Target, a DUF2383 domain-containing protein from Microbulbifer: MTLMRSDRQVALRDLHLAMQESADLYQCTAEFLQDSAASKICNTLANERLRLAEQLEQEIRAEGELPSEPDRDKEAIEELQQRLETLFTEDQVAGVMGHRLEAERGMQAFLHNEDLSVLEEESSSLLAECRGAVDGAINRLVEFLGEP

Starting binder, a nanobody (VHH): EVQLQASGGGLVQAGGSLRLSCAASGRSLSNRAVAWFRQAPGKEREFVTAISSYYDITSYTDSVKGRFTISRDNAKNTVYLEMNSLKPEDTAVYYCATNGGGLYGGLSKEDEYNYWGQGTQVTVSS

Co-folded model of the target and the binder:
């Protein structure tokens, strides 16, 4: 039997998951690279995503639900780090940061998906903050990589 | 609106193989956790396997490890479950689900998945 959720409840959880996973991916990237400039960018972006995730958790609770509990399993984090190692063996900083840029562009498209349009009514400010954070991250990554 | 279509079930002898497909329309499965659950007659629905939203990290319930493989084909917007060395206890209706809790919310938690397909019947005879 499946839990029945409203479109708003589904959208909030979808957005929360996106922000939380993005934060964890940036944290892993910062630890993996150990390049001072790249790590500072990733840590800054991770903290921004954690703040947004926390705000989304409060809205999920206001809907009468419990947010997904973080399961930052040590094994899952280690597997993610191994994946990063296997993807990039040369020019690791540029390669990994380029991969993060492509992920942010996918996130940008996600944030404008019709599935989230229900949030325009009651959570428009928070959705706009998430969109602004992703736009800002894209700009930072493009600048770091020297792309036009 | 997301629609998931699970297919590929059937009748197979113990030791045989089947490949299930979960095809999505209305939503891309890229960057989404996708899971397979199953429900045997008279039992509650249980977790079988999942593939995470990022980096395709996989999780399997203990009883299927080494026999089942989940994979993703983003070009076809489809997730597959390859089932080998099937046993009579694998007999169930298999359901696919997406938009679950992901890597950090528990891939195996049924109530974390927001979209569910209709099931496909797998029957494994002795």
């Amino acid at each position: 039997m499946t839990l029945m959720r409203s479109d708003r409840q589904v959208a909030l959880r979808d957005l929360h998951l996106a922000m939380q996973e993005s934060a964890d991916l940036y944290q892993c990237t910062a630890e993996f690279l150990q390049d001072s400039a790249a790590s500072k960018i990733c840590n800054t972006l991770a903290n921004e995503r954690l703040r947004l995730a926390e705000q989304l958790e409060q809205e999920i609770r206001a809907e009468g639900e419990l947010p997904s509990e973080p399961d930052r399993d040590k094994e899952a984090i280690e597997e993610l780090q191994q994946r990063l190692e296997t993807l990039f063996t040369e020019d690791q900083v540029a390669g990994v940061m380029g991969h993060r840029l492509e992920a942010e562009r996918g996130m940008q498209a996600f944030l404008h998906n019709e599935d989230l349009s229900v949030l325009e009514e009651e959570s428009s400010s928070l959705l706009a903050e998430c969109r602004g954070a992703v736009d800002g991250a894209i700009n930072r990554l493009v600048e770091f990589l020297g792309e036009p | 609106e997301v629609q998931l279509q699970a297919s590929g079930g059937g009748l197979v002898q113990a030791g045989g193989s089947l490949r299930l497909s979960c095809a999505a329309s209305g939503r891309s499965l890229s960057n989404r956790a996708v899971a397979w659950f199953r429900q045997a007659p008279g039992k509650e629905r249980e977790f079988v396997t999942a593939i995470s939203s990022y980096y395709d990290i996989t999780s399997y319930t203990d009883s299927v490890k080494g026999r089942f493989t989940i994979s993703r084909d983003n070009a076809k917007n489809t997730v597959y479950l390859e089932m080998n060395s099937l046993k009579p206890e694998d007999t169930a209706v298999y359901y696919c689900a997406t938009n679950g809790g992901g890597l950090y919310g528990g891939l195996s938690k049924e109530d974390e998945y927001n979209y569910w397909g209709q099931g496909t019947q797998v029957t494994v005879s002795s």

The site is mostly helical, with loops at its edges. At the start, the binder's CDR2 lies against target L25, L80 and their neighbours, CDR1 reaches target D115, and CDR3 touches target residues including V10, R13, E21 and R72. Numbering is sequential along each chain and follows no antibody scheme. All structures and rankings are predictions, with no measured affinities behind them.

## Round 1: Y54R

Y54R ranks worse than the starting design, which remains the current lead. Binder Y54, in CDR2, rests against target E21 and L25. Arginine could in principle pair with the glutamate, but may cover the leucine less well than a ring does. The variant has no reliable pose to check this against.

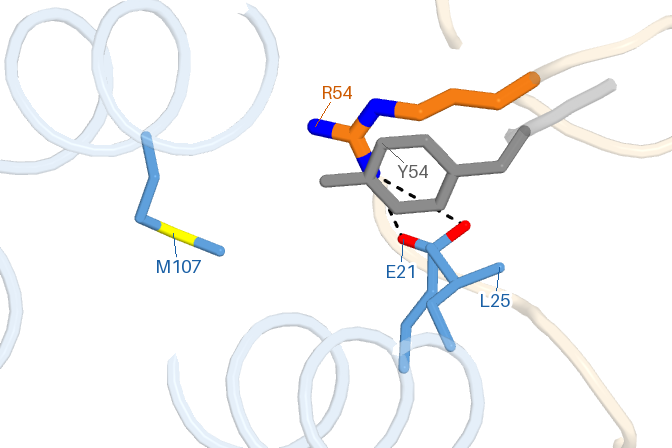
Y54R near target E21, L25 and M107, with the old side chain gray, the new one orange and target residues blue. Only one of the repeated predictions is pictured each time, with dashes for its possible hydrogen bonds; some don't hold up in repeat predictions, and the text doesn't count them.

## Round 2: Y104P

With Y104P in CDR3, the design ranks worse. Binder Y104 lies against target D24, R72 and I77. Proline removes the aromatic ring and restricts the backbone. Either could matter, but the variant cannot be placed with confidence.

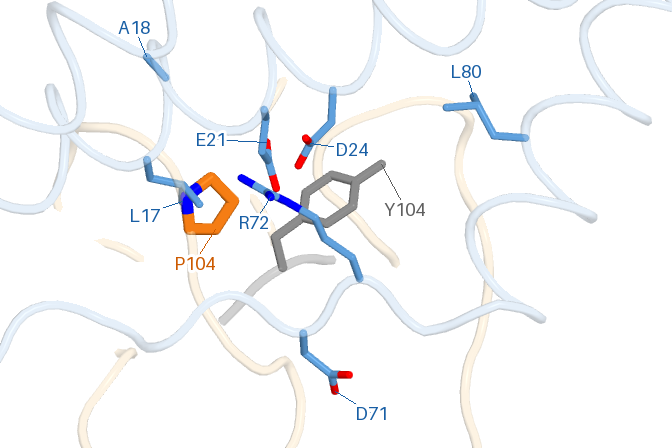
Y104P laid onto the earlier pose, near target E21, D24 and R72.

## Round 3: G106D

G106D ranks far worse. This CDR3 glycine only brushes target D71. Aspartate adds bulk and a negative charge near that acid, a plausible but unconfirmed cause, since no dependable pose emerges.

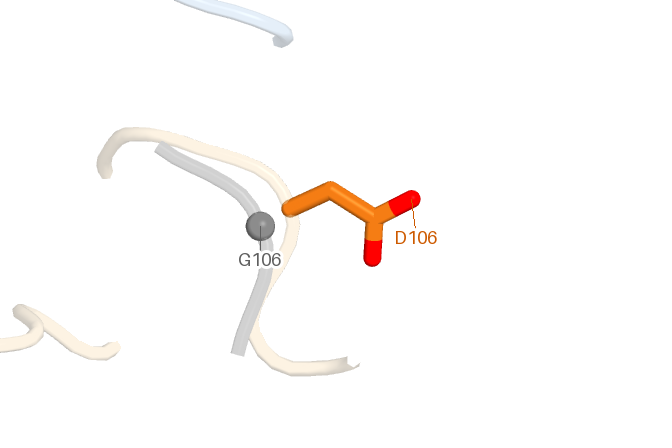
G106D, with no target residue close enough to be drawn.

## Round 4: G105R

G105R ranks better and becomes the current lead. The CDR3 glycine had no stable contact, whereas arginine hydrogen-bonds to target Q20 and S68 and lies along Q20, E69 and P70. Its long stem and polar tip appear to fill unused space.

Nearby, binder G106 gains a backbone hydrogen bond with target D71, and binder K109 a salt bridge to it. Some contacts go, including the bond from binder L103 to target E21.

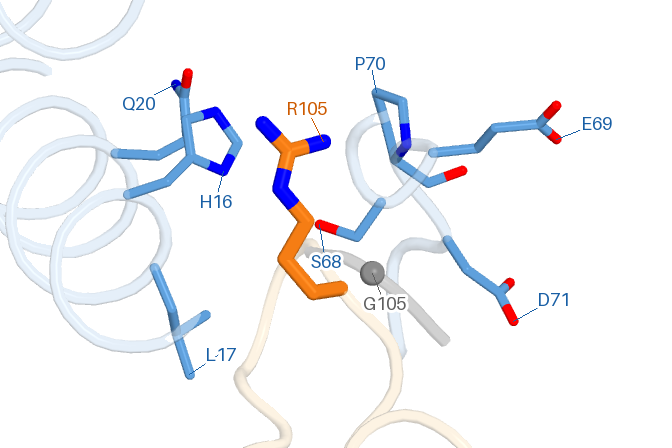
G105R with target Q20, S68, E69, P70 and D71.

## Round 5: T58A

The CDR2 mutation T58A ranks worse and is dropped. Both threonine and alanine only graze target E79, so local contacts do not explain the result. Elsewhere, amid some gains, binder N99 loses its bond to target D14, and binder Y104 loses contact with target D24 and D71.

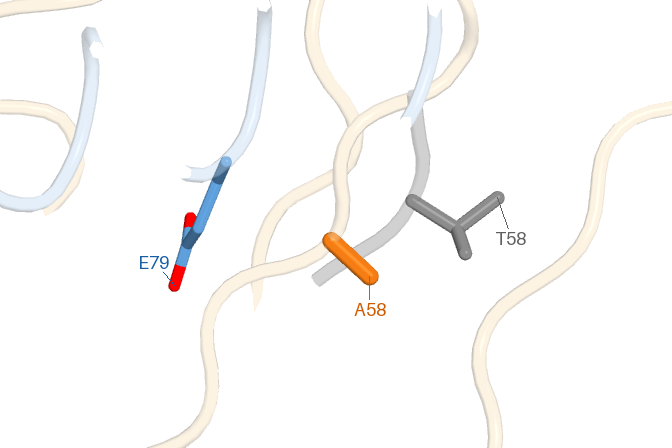
T58A beside target E79.

## Round 6: N31F

N31F, in CDR1, ranks better and joins G105R in the current lead. The asparagine sat against target G106, while phenylalanine only skims target A103. A hydrophobic ring may suit this fairly nonpolar stretch of helix, but the contacts offer no clear explanation.

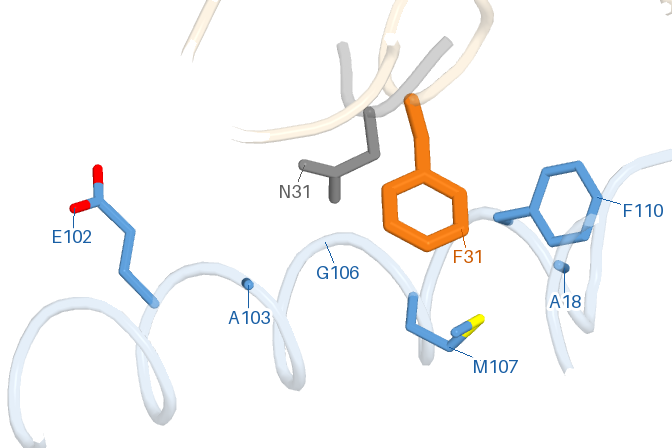
N31F near target A103, G106, M107 and F110.

## Round 7: R27H

R27H ranks far worse than the current lead. Binder R27, in CDR1, forms a salt bridge with target D115. Histidine, shorter and mostly neutral, hardly reaches target N113, E114 and D115, and binder R32 also comes away from target F110. The lost charge pair is a likely cause.

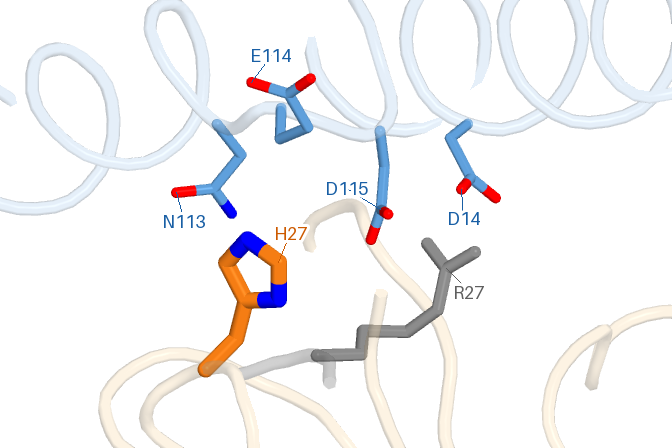
R27H with target D14, N113, E114 and D115.

## Round 8: R32Y+N114H

Together, R32Y+N114H rank better, and both are carried forward. In CDR1, binder R32 formed salt bridges with target D14 and D115 and touched F110. Tyrosine instead lies against D14 and F110 and hydrogen-bonds to D115. In CDR3, binder H114 keeps the asparagine's contact with target V10 and trades a hydrogen bond to target R5 for packing.

Binder F31 also settles against target A109 and N113, and binder Y54 against target M107, while binder S53 loses its bond to target E21. This round alone cannot divide the credit between the mutations.

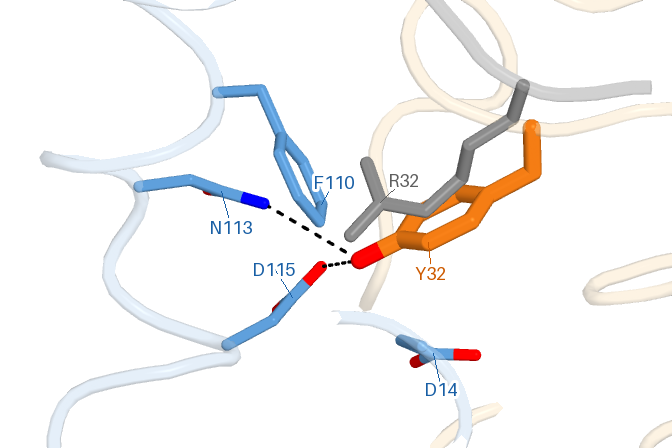
R32Y with target D14, F110, N113 and D115.

## Round 9: Y32D

Y32D ranks far worse. It removes the ring that covered target D14 and F110 and would put an acid near target D14 and D115. Lost packing and repulsion are reasonable inferences, though the variant's pose is uncertain.

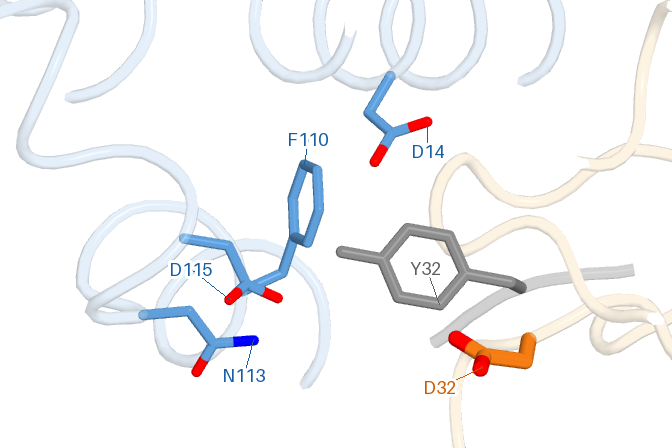
Y32D near target D14, F110, N113 and D115.

## Round 10: Y32R

The reversion Y32R, with binder H114 retained, ranks far worse. Arginine touches target F110 and forms a salt bridge with D115, but lacks tyrosine's packing against D14. Binder F31 also shifts from target A109, F110 and N113 toward target G106.

This isolates the value of binder Y32 in the current lead. Since neither charge can replace it, its ring shape and support of the neighbouring phenylalanine probably matter more than charge pairing.

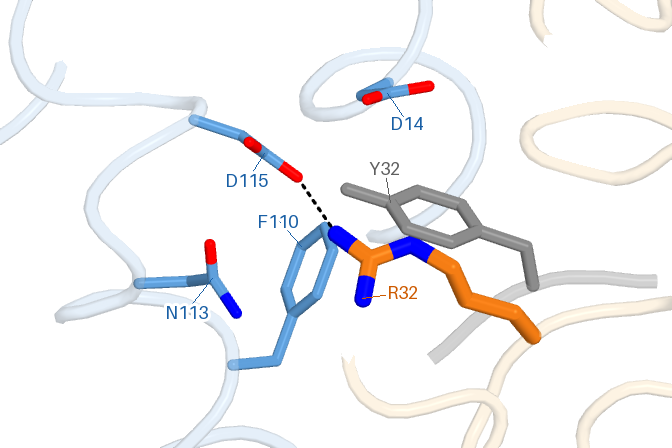
Y32R beside target D14, F110, N113 and D115.

## Round 11: S59N

S59N leaves the ranking about the same and is not kept. At this CDR2 position, both side chains hydrogen-bond to target D73. Asparagine adds packing there, perhaps offset by the lost backbone bond from binder Y60 to target E75.

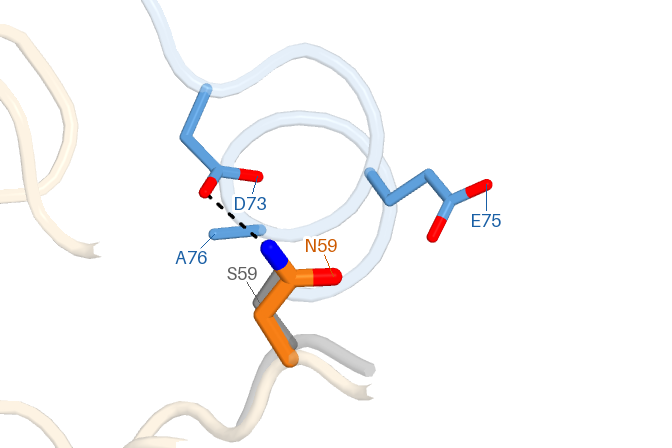
S59N with target D73, E75 and A76.

## Round 12: R105L

The design ranks worse with R105L. Leucine still touches target L17 and Q20 and picks up E21 and R72. It gives up arginine's hydrogen bonds to target Q20, S68 and D71, along with the packing against E69 and P70. Hydrophobic bulk alone seems insufficient beside this polar loop.

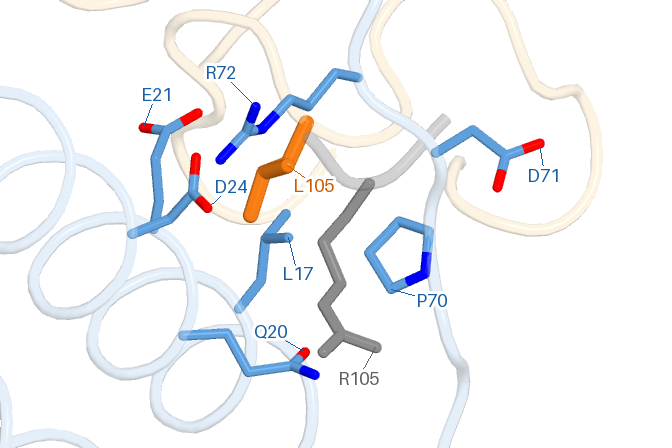
R105L among target L17, Q20, E21, P70 and R72.

## Round 13: G106H

G106H ranks far worse. Binder G106 pairs backbone to backbone with target D71. Histidine touches target S68, E69 and D71 and bonds to the E69 backbone, but the original pairing disappears, as does that between binder L103 and target D73. Taken with G106D, this suggests that a side chain here disturbs the fit of CDR3, even when it makes contacts of its own.

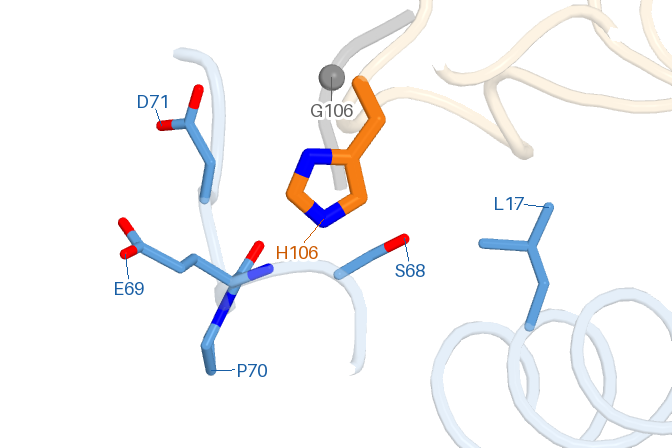
G106H near target S68, E69, P70 and D71.

## Round 14: F31Q

Against the current lead, F31Q ranks far worse. Phenylalanine covers target A109, F110 and N113, whereas glutamine rests on target G106, as the original asparagine did. Binder R27 and Y32 also lose contacts with target D14, so the ring may help position its CDR1 neighbours.

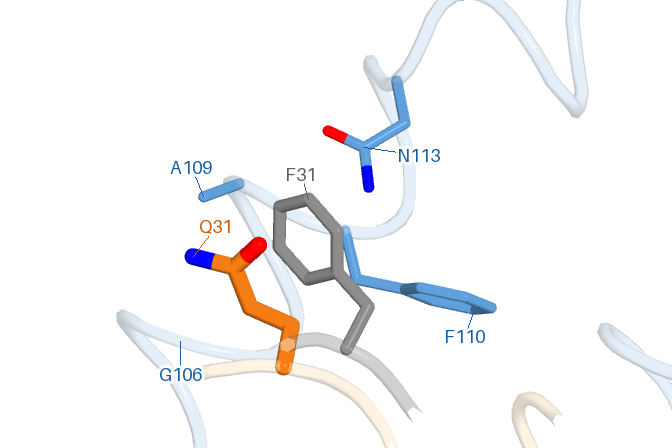
F31Q with target G106, A109, F110 and N113.

## Round 15: R27S

R27S ranks far worse. In the current lead, binder R27 forms salt bridges with target D14 and D115, and serine offers only a hydrogen bond to target N113. As with histidine, the likely deficit is reach and positive charge.

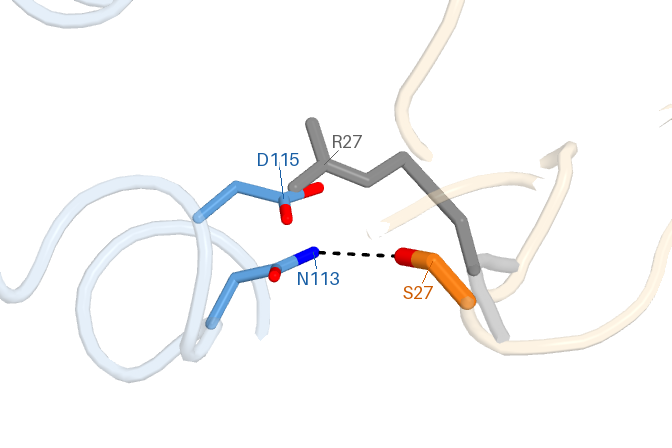
R27S near target N113 and D115, with the old binder laid onto the new pose.

## Final design

The best design is the lead from round 8, N31F+R32Y+G105R+N114H. It ranks far better than the start, and its interface is predicted with confidence.

Final sequence: EVQLQASGGGLVQAGGSLRLSCAASGRSLSFYAVAWFRQAPGKEREFVTAISSYYDITSYTDSVKGRFTISRDNAKNTVYLEMNSLKPEDTAVYYCATNGGGLYRGLSKEDEYHYWGQGTQVTVSS

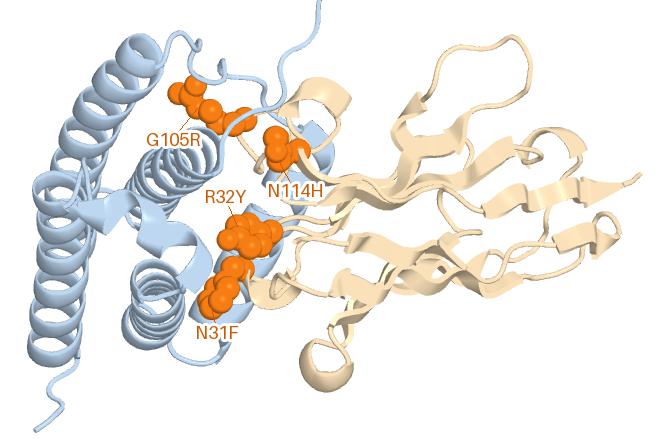
The whole final complex, with the target pale blue, the binder pale orange and side chains that differ from the start as orange spheres.

## What the target wants

In CDR1, the predictions favor a long, positive side chain at binder position 27 to meet target D14 and D115, and aromatic rings at 31 and 32 around target F110. In CDR3, they favor tyrosine at 104, arginine at 105 for both packing and hydrogen bonds, and glycine at 106, letting the backbone run along target D71 to D73.

In CDR2, binder Y54 covers target L25 and M107, and threonine is preferred to alanine at 58. Position 59 accepts serine or asparagine. Binder Y55 and I57 contact target L80 but are untested, and binder H114 has no demonstrated benefit of its own.

The predictions argue against shortening binder R27, polar amides at 31, either charge at 32, arginine at 54, proline at 104, leucine at 105 and added bulk at 106.